Student: The target is the acyl-coenzyme A thioesterase THEM4 from Clostridia: MEFLYDHMGFACGEQNPQGLHLKFETNGEKVWSTFTPKPEHQGYPGLMHGGLITTVMDEVMARCVNLLGFHGVTARMELRFREGIPIGETIKVEASIVNARKTIVDLEANTYLSNGKLAAEAKARFMVIGKIEEDKKFMNSNNGVKN

The starting minibinder is: SDSDDDGANMLVAAFLRRAAQEPIEVESLDARKSVEGLEDLPEAIAEKVIEILREFIEAVESVDSDEGEREVQVGRNTATIRREGGLVLVRLVN

The predicted pose of the binder on its target:
């Protein structure tokens, strides 16, 4: 498995001291990541900020696009927040491709609490802006296959 | 590569989920159309998608009407298929 990691990126950069340090896994149907929000990730006291939930879901969806060999940007995203995510709660965020055509990839993502309850869901449209081979400067050797 | 396999299977899974939304005309099934919609798709991924979907189409063509459901492997995905005349009903099992 090979995923793109940037060393200073907010979502997955290992060298970013303020970053979320996300890691990604896949089974060929979905891509997922787990994350445990810390106190500095609060929005409303005791709850993970909705914008950070959005960031995590967007990043997991982007990794689906990367598995197609593309670099893409988010053109549209719709979210529904169903449950607050307590600080310290380990969540699982997973995404899959709904449809892919020309330079458009439509995706969906879900965030689950540790008890399996659905906390958030997203639908997004990504626009392909290039091939990963042409944008290798963003690649990180820390893919799941070799580490 | 392993990531080429992952990419191909994600596209196959997306195809199967769309196919599960409504019955499909068997005569309209075409493995190449699933990759022609993505210009510049890496050749290795495209070839794997085509290979997987051709095997799926052959399986669909081998099922008689009123045979009931048949479980098939479609790459890393598992689906059930059932033919009703010129239509195929698909359900992603995974």
């Amino acid at each position: 498995m090979e995923f793109l990691y940037d060393h200073m990126g907010f979502a997955c950069g290992e060298q970013n001291p303020q970053g979320l340090h996300l890691k990604f896994e896949t089974n060929g149907e979905k891509v997922w990541s787990t994350f445990t929000p810390k106190p500095e990730h609060q929005g409303y006291p005791g709850l993970m900020h909705g914008g950070l939930i959005t960031t995590v879901m967007d990043e997991v969806m982007a990794r689906c696009v990367n598995l197609l060999g593309f670099h893409g940007v988010t053109a549209r995203m719709e979210l529904r927040f169903r449950e607050g995510i307590p600080i310290g709660e380990t969540i699982k965020v997973e995404a899959s491709i709904v449809n892919a055509r020309k330079t458009i990839v439509d995706l969906e993502a879900n965030t689950y609490l540790s008890n399996g309850k659905l906390a958030a869901e997203a639908k997004a449209r990504f626009m392909v802006i290039g091939k990963i081979e042409e944008d290798k400067k963003f690649m990180n050797s820390n893919n799941g296959v070799k580490n | 590569s392993d990531s080429d396999d992952d990419g191909a299977n994600m596209l196959v899974a997306a195809f199967l989920r769309r196919a599960a939304q409504e019955p499909i005309e068997v005569e309209s099934l075409d493995a190449r159309k699933s990759v022609e919609g993505l210009e510049d798709l890496p050749e290795a991924i495209a070839e794997k998608v085509i290979e997987i979907l051709r095997e799926f189409i052959e399986a669909v063509e081998s099922v008689d009407s009123d045979e009931g459901e048949r479980e098939v492997q479609v790459g890393r995905n598992t689906a059930t298929i059932r033919r009703e005349g010129g239509l195929v009903l698909v359900r992603l099992v995974n």

Tutor: All structures and binding changes here are computed predictions, not measurements.

Student: Binder Asn9, in helix 1, rests against target Gly28. Is binding preserved, improved or reduced following Asn9→Ser?

Tutor: Improved, in the prediction, so this variant becomes the incumbent. Serine keeps the contact and adds a hydrogen bond to Gly28's backbone. Its short side chain probably suits this close approach.

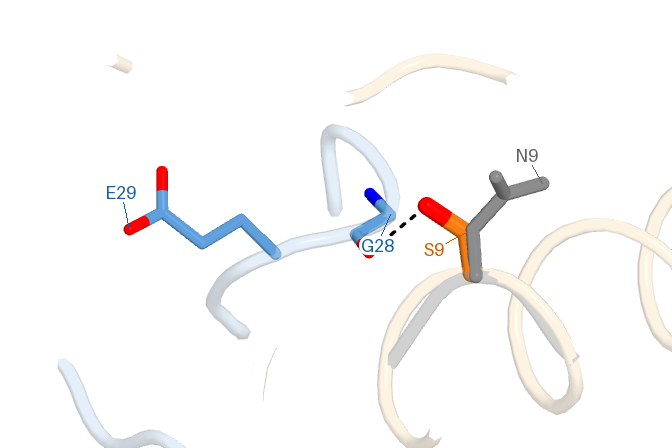
Asn9→Ser, with the old side chain gray, the new one orange, and target Gly28 and Glu29 blue. Throughout, dashed lines are the polar contacts of just the one model drawn; a bond that most other predictions lack is treated as absent in the text.

Student: Binder loop residue Leu41 lies against target Phe70. What is the consequence of Leu41→Ala?

Tutor: Greatly reduced predicted binding. Alanine hardly reaches Phe70, suggesting that the ring needs a larger nonpolar partner.

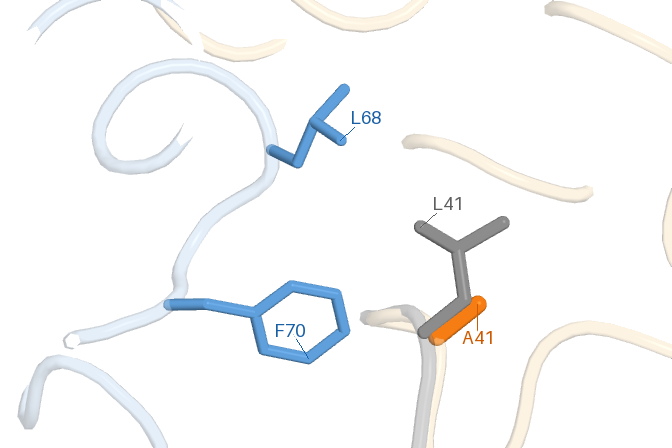
Leu41→Ala with target Leu68 and Phe70.

Student: Arg18, in binder helix 1, hydrogen-bonds to target Asn99 and the Val98 backbone. Is binding lower or higher after Arg18→Ile?

Tutor: Much lower, as modelled, and no reliable bound arrangement emerges. A branched, nonpolar side chain may be a poor match for this polar spot.

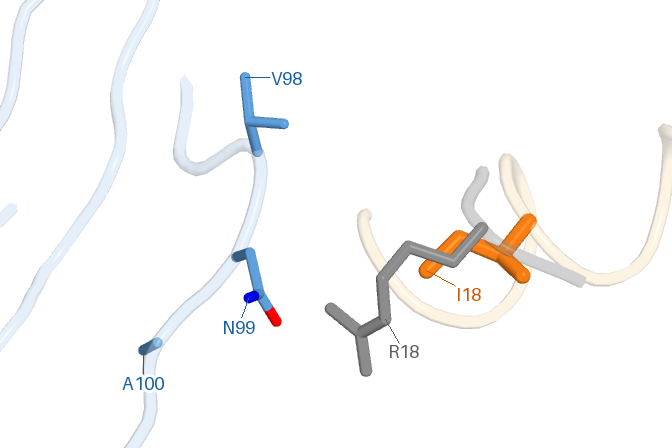
Arg18→Ile with target Val98, Asn99 and Ala100.

Student: Gly37, in binder helix 2, shares a backbone hydrogen bond with target Lys102. Does Gly37→Glu gain or lose affinity?

Tutor: It gains predicted affinity and becomes the incumbent. The backbone bond stays, while contacts elsewhere come and go. Replacing flexible glycine may steady the helix.

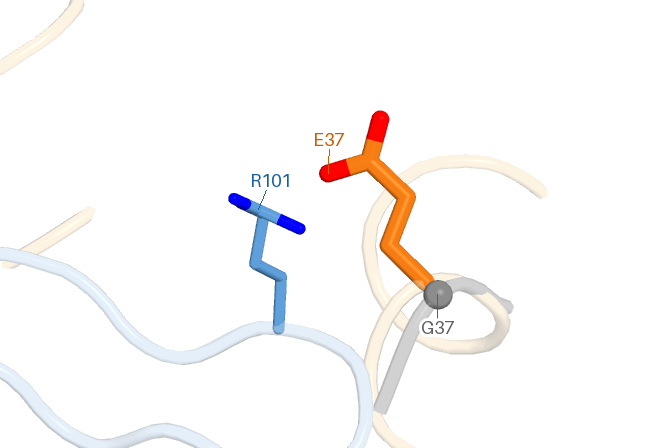
Gly37→Glu with target Arg101.

Student: Binder Ser9 and Glu37 bond to the backbones of target Gly28 and Lys102. Does combining Ser9→Asn with Glu37→Trp affect binding?

Tutor: It seems to: predicted binding weakens sharply. Both bonds disappear, and tryptophan only grazes target residues 100 to 102. Its bulk may not fit, but the variant also undoes the helpful serine, so neither swap takes all the blame.

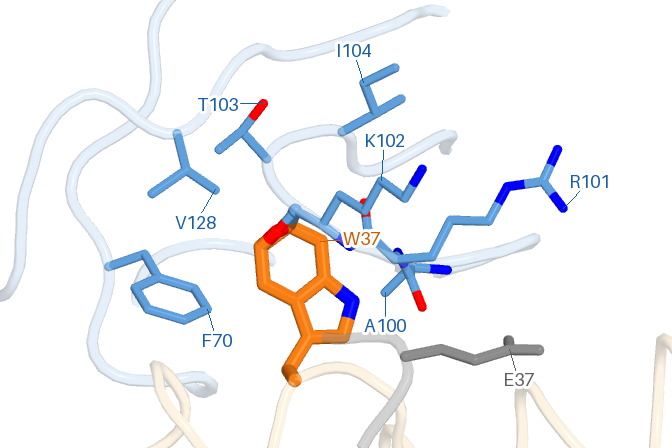
Glu37→Trp, with the old binder laid onto the new pose, near target Ala100, Arg101 and Lys102.

Student: Binder Leu11, in helix 1, touches target Leu68, while loop residue Leu38 meets target Phe70, Ala100 and Arg101. Is binding preserved with Leu11→Lys plus Leu38→Tyr?

Tutor: It is predicted to fall steeply, and the binder cannot be placed with confidence. A charge beside Leu68, a crowding ring near Phe70, or both could be responsible.

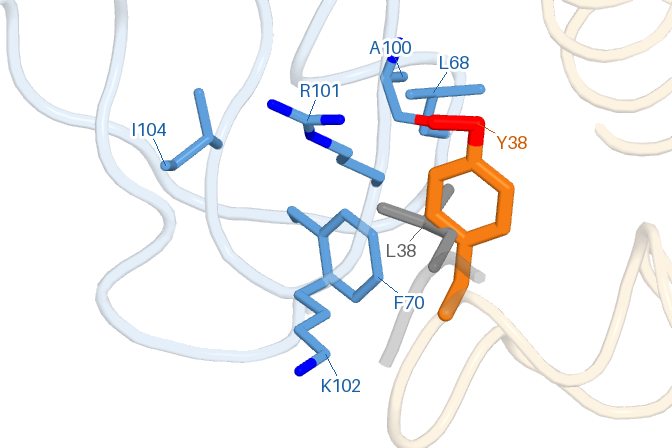
Leu38→Tyr with target Phe70, Ala100 and Arg101.

Student: Leu92, in binder strand 3, has no lasting contact with the target. Summarise the effect of Leu92→Ile.

Tutor: Reduced binding in the model. Isoleucine makes no stable contact either, but binder Ser9 loses its bond to target Gly28, and binder Leu38 leaves target Phe70. The effect may be indirect.

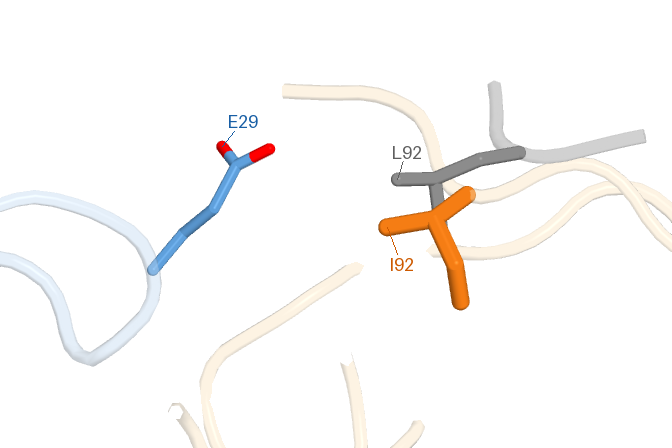
Leu92→Ile with target Glu29.

Student: Ser3, in binder helix 1, just brushes target Leu67 and Lys137. Is binding lower or higher after Ser3→Arg?

Tutor: Neither; the prediction is essentially the same. Arginine settles against Leu67, apparently to little benefit, and Ser3 stays.

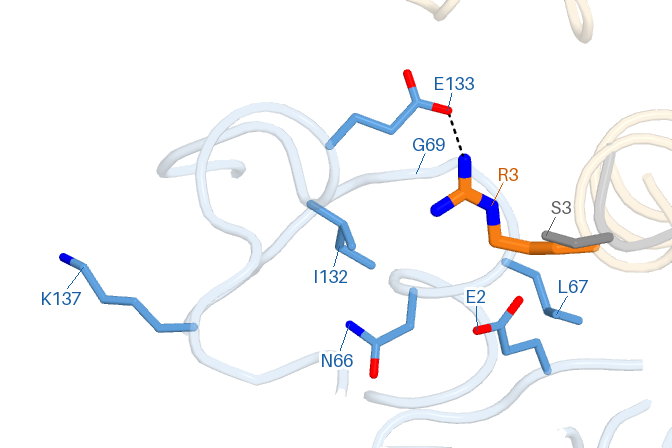
Ser3→Arg with target Leu67, Glu133 and Lys137.

Student: Binder Glu37 holds target Lys102 backbone to backbone. Does Glu37→Ala gain or lose affinity?

Tutor: Neither; computed affinity is conserved, as is that bond. Glu37 stays, though its advantage over glycine probably reflects helix stability more than charge.

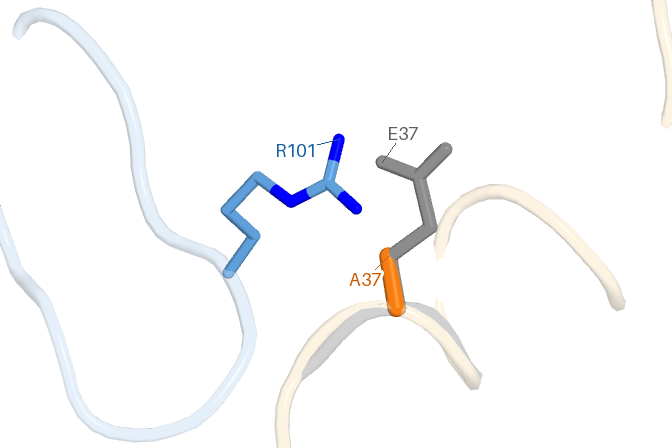
Glu37→Ala with target Arg101.

Student: Ala14, in binder helix 1, sits against target Ile97. Tell me whether Ala14→Gly affects binding.

Tutor: It seems to: modelled binding weakens. Glycine only skims Ile97 and Val98. Removing the methyl group likely costs both nonpolar contact and helix stability.

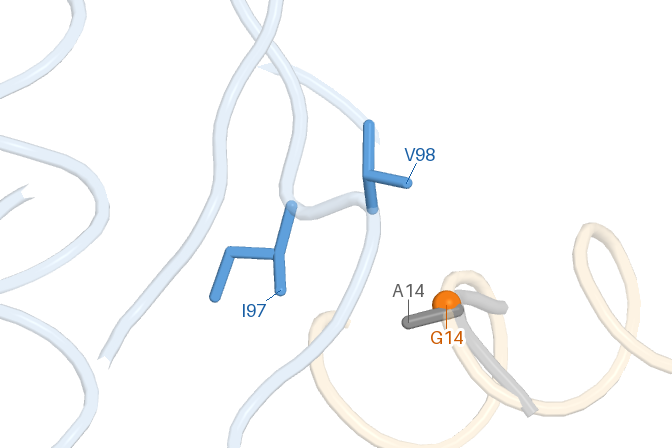
Ala14→Gly with target Ile97 and Val98.

Student: In the incumbent, Arg18 touches and hydrogen-bonds to target Asn99. Is binding preserved, improved or reduced following Arg18→Gln?

Tutor: Preserved, by prediction, so Arg18 stays. Glutamine touches Asn99 without the bond. Given the isoleucine result, a flexible polar side chain seems to matter more than positive charge.

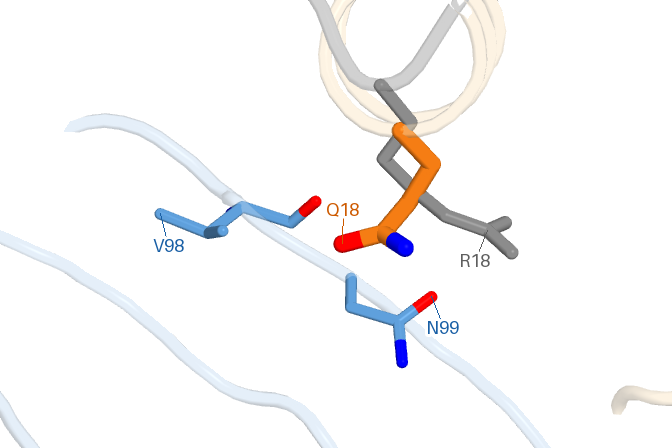
Arg18→Gln with target Val98 and Asn99.

Student: Binder loop residue Arg76 hydrogen-bonds to the backbone of target Asn27. What follows from Arg76→Met?

Tutor: Essentially unaltered predicted binding, and the incumbent stands. Methionine loses the bond and scarcely meets Asn27 or Gly28, so that bond appears dispensable.

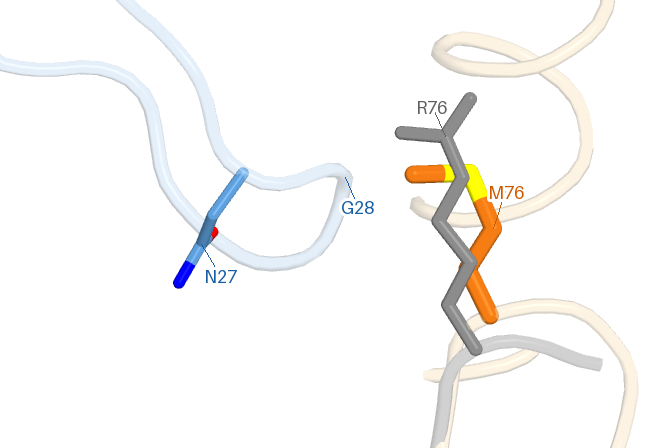
Arg76→Met with target Asn27 and Gly28.

Student: Binder loop residue Asp40 touches target Lys131 and bonds to it through its own backbone. Is binding lower or higher after Asp40→Tyr?

Tutor: Far lower, as computed. Tyrosine reaches target Phe70, Thr103, Val128 and Lys131, but the hydrogen bond goes and binder Pro42 loses Phe70. The ring may disturb the loop's fit despite its added contacts.

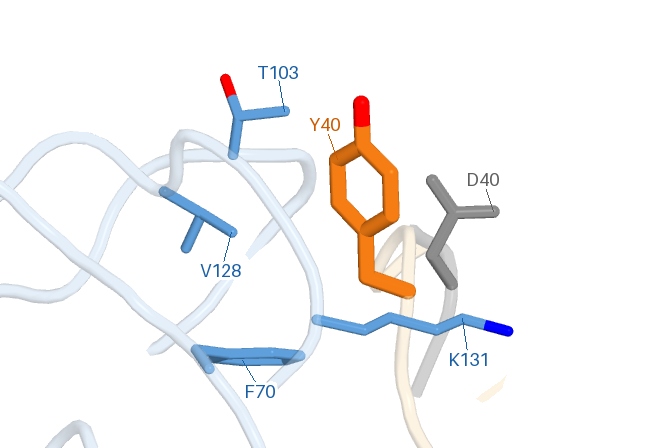
Asp40→Tyr with target Phe70, Thr103, Val128 and Lys131.

Student: Ile45, in binder helix 3, leans on target Leu68. Does Ile45→Thr gain or lose affinity?

Tutor: It loses predicted affinity. Threonine keeps no consistent contact, probably being too small and polar to cover Leu68.

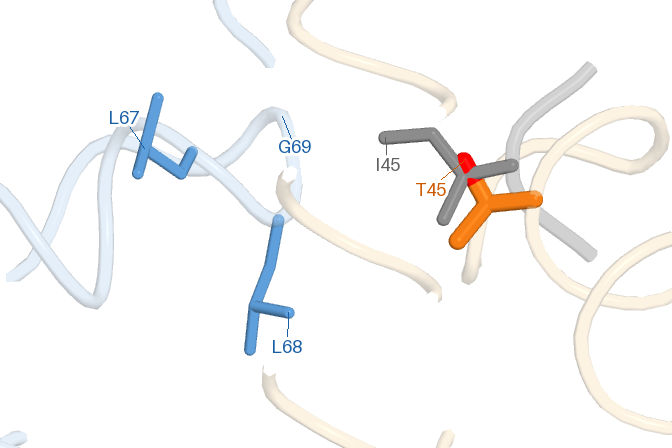
Ile45→Thr with target Leu67, Leu68 and Gly69.

Student: Met10, in binder helix 1, nestles among target residues 28 to 31, Cys64, Leu67 and Ile97, with a backbone bond to Gly28. Binder loop residue Glu39 touches target Lys102 and pairs with its backbone. Does Met10→Leu with Glu39→Asp affect binding?

Tutor: It seems to: predicted binding improves, and both swaps enter the incumbent. Both positions keep their contacts, and binder Leu92 now meets target Glu29. The less flexible leucine may suit the pocket, or aspartate may steady the loop, but the contacts cannot separate their contributions.

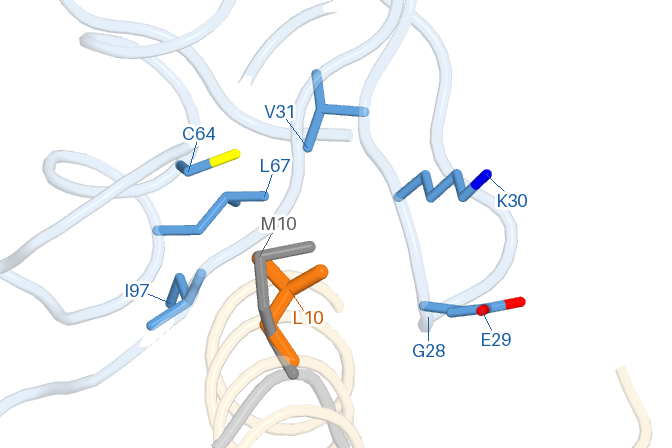
Met10→Leu with target Gly28, Val31, Cys64, Leu67 and Ile97.

Student: With binder Leu92 now against target Glu29, summarise the consequence of Leu92→Val.

Tutor: About the same expected binding, so Leu92 stays. The shorter valine loses that contact, which apparently contributes little.

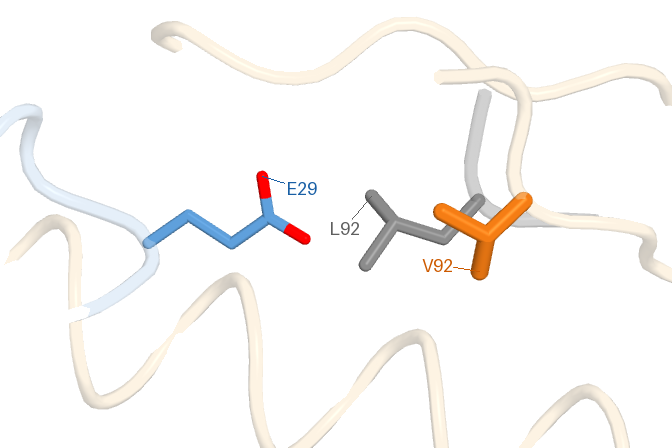
Leu92→Val with target Glu29.

Student: Which design is best overall?

Tutor: The incumbent carrying Asn9→Ser, Met10→Leu, Gly37→Glu and Glu39→Asp. It is predicted to bind far better than the start, with a confidently modelled interface.

Its sequence is: SDSDDDGASLLVAAFLRRAAQEPIEVESLDARKSVEELDDLPEAIAEKVIEILREFIEAVESVDSDEGEREVQVGRNTATIRREGGLVLVRLVN

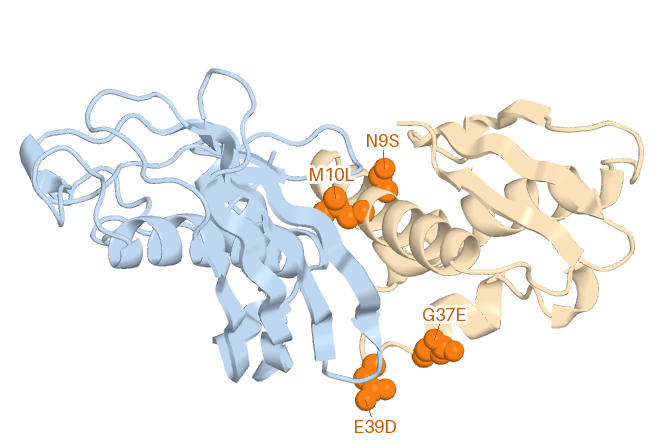
The whole final complex, with the target pale blue, the binder pale orange and side chains that differ from the start as orange spheres.

Student: What does this target want from a binder?

Tutor: The predictions favor well-fitted nonpolar side chains flanked by backbone hydrogen bonds. On binder helix 1, Leu10 fills the pocket lined by target Val31, Cys64, Leu67 and Ile97, Ala14 meets Ile97, and the small, polar Ser9 bonds to target Gly28. Binder Arg17 forms a salt bridge with target Glu29, though no swap tests it, and position 18 does well with arginine or glutamine.

Binder Leu11 and Ile45 cover target Leu68, while binder Leu38, Leu41 and Pro42 cover target Phe70. Binder positions 37 and 39 hold target Lys102 through their backbones, with helix-friendly glutamate or alanine favored at 37.

The predictions argue against shrinking the side chains at binder positions 14, 41 and 45, against isoleucine at 18 or 92, and against tyrosine at 40. Lysine at 11, tryptophan at 37 and tyrosine at 38 are also suspect, though each appears only alongside another swap.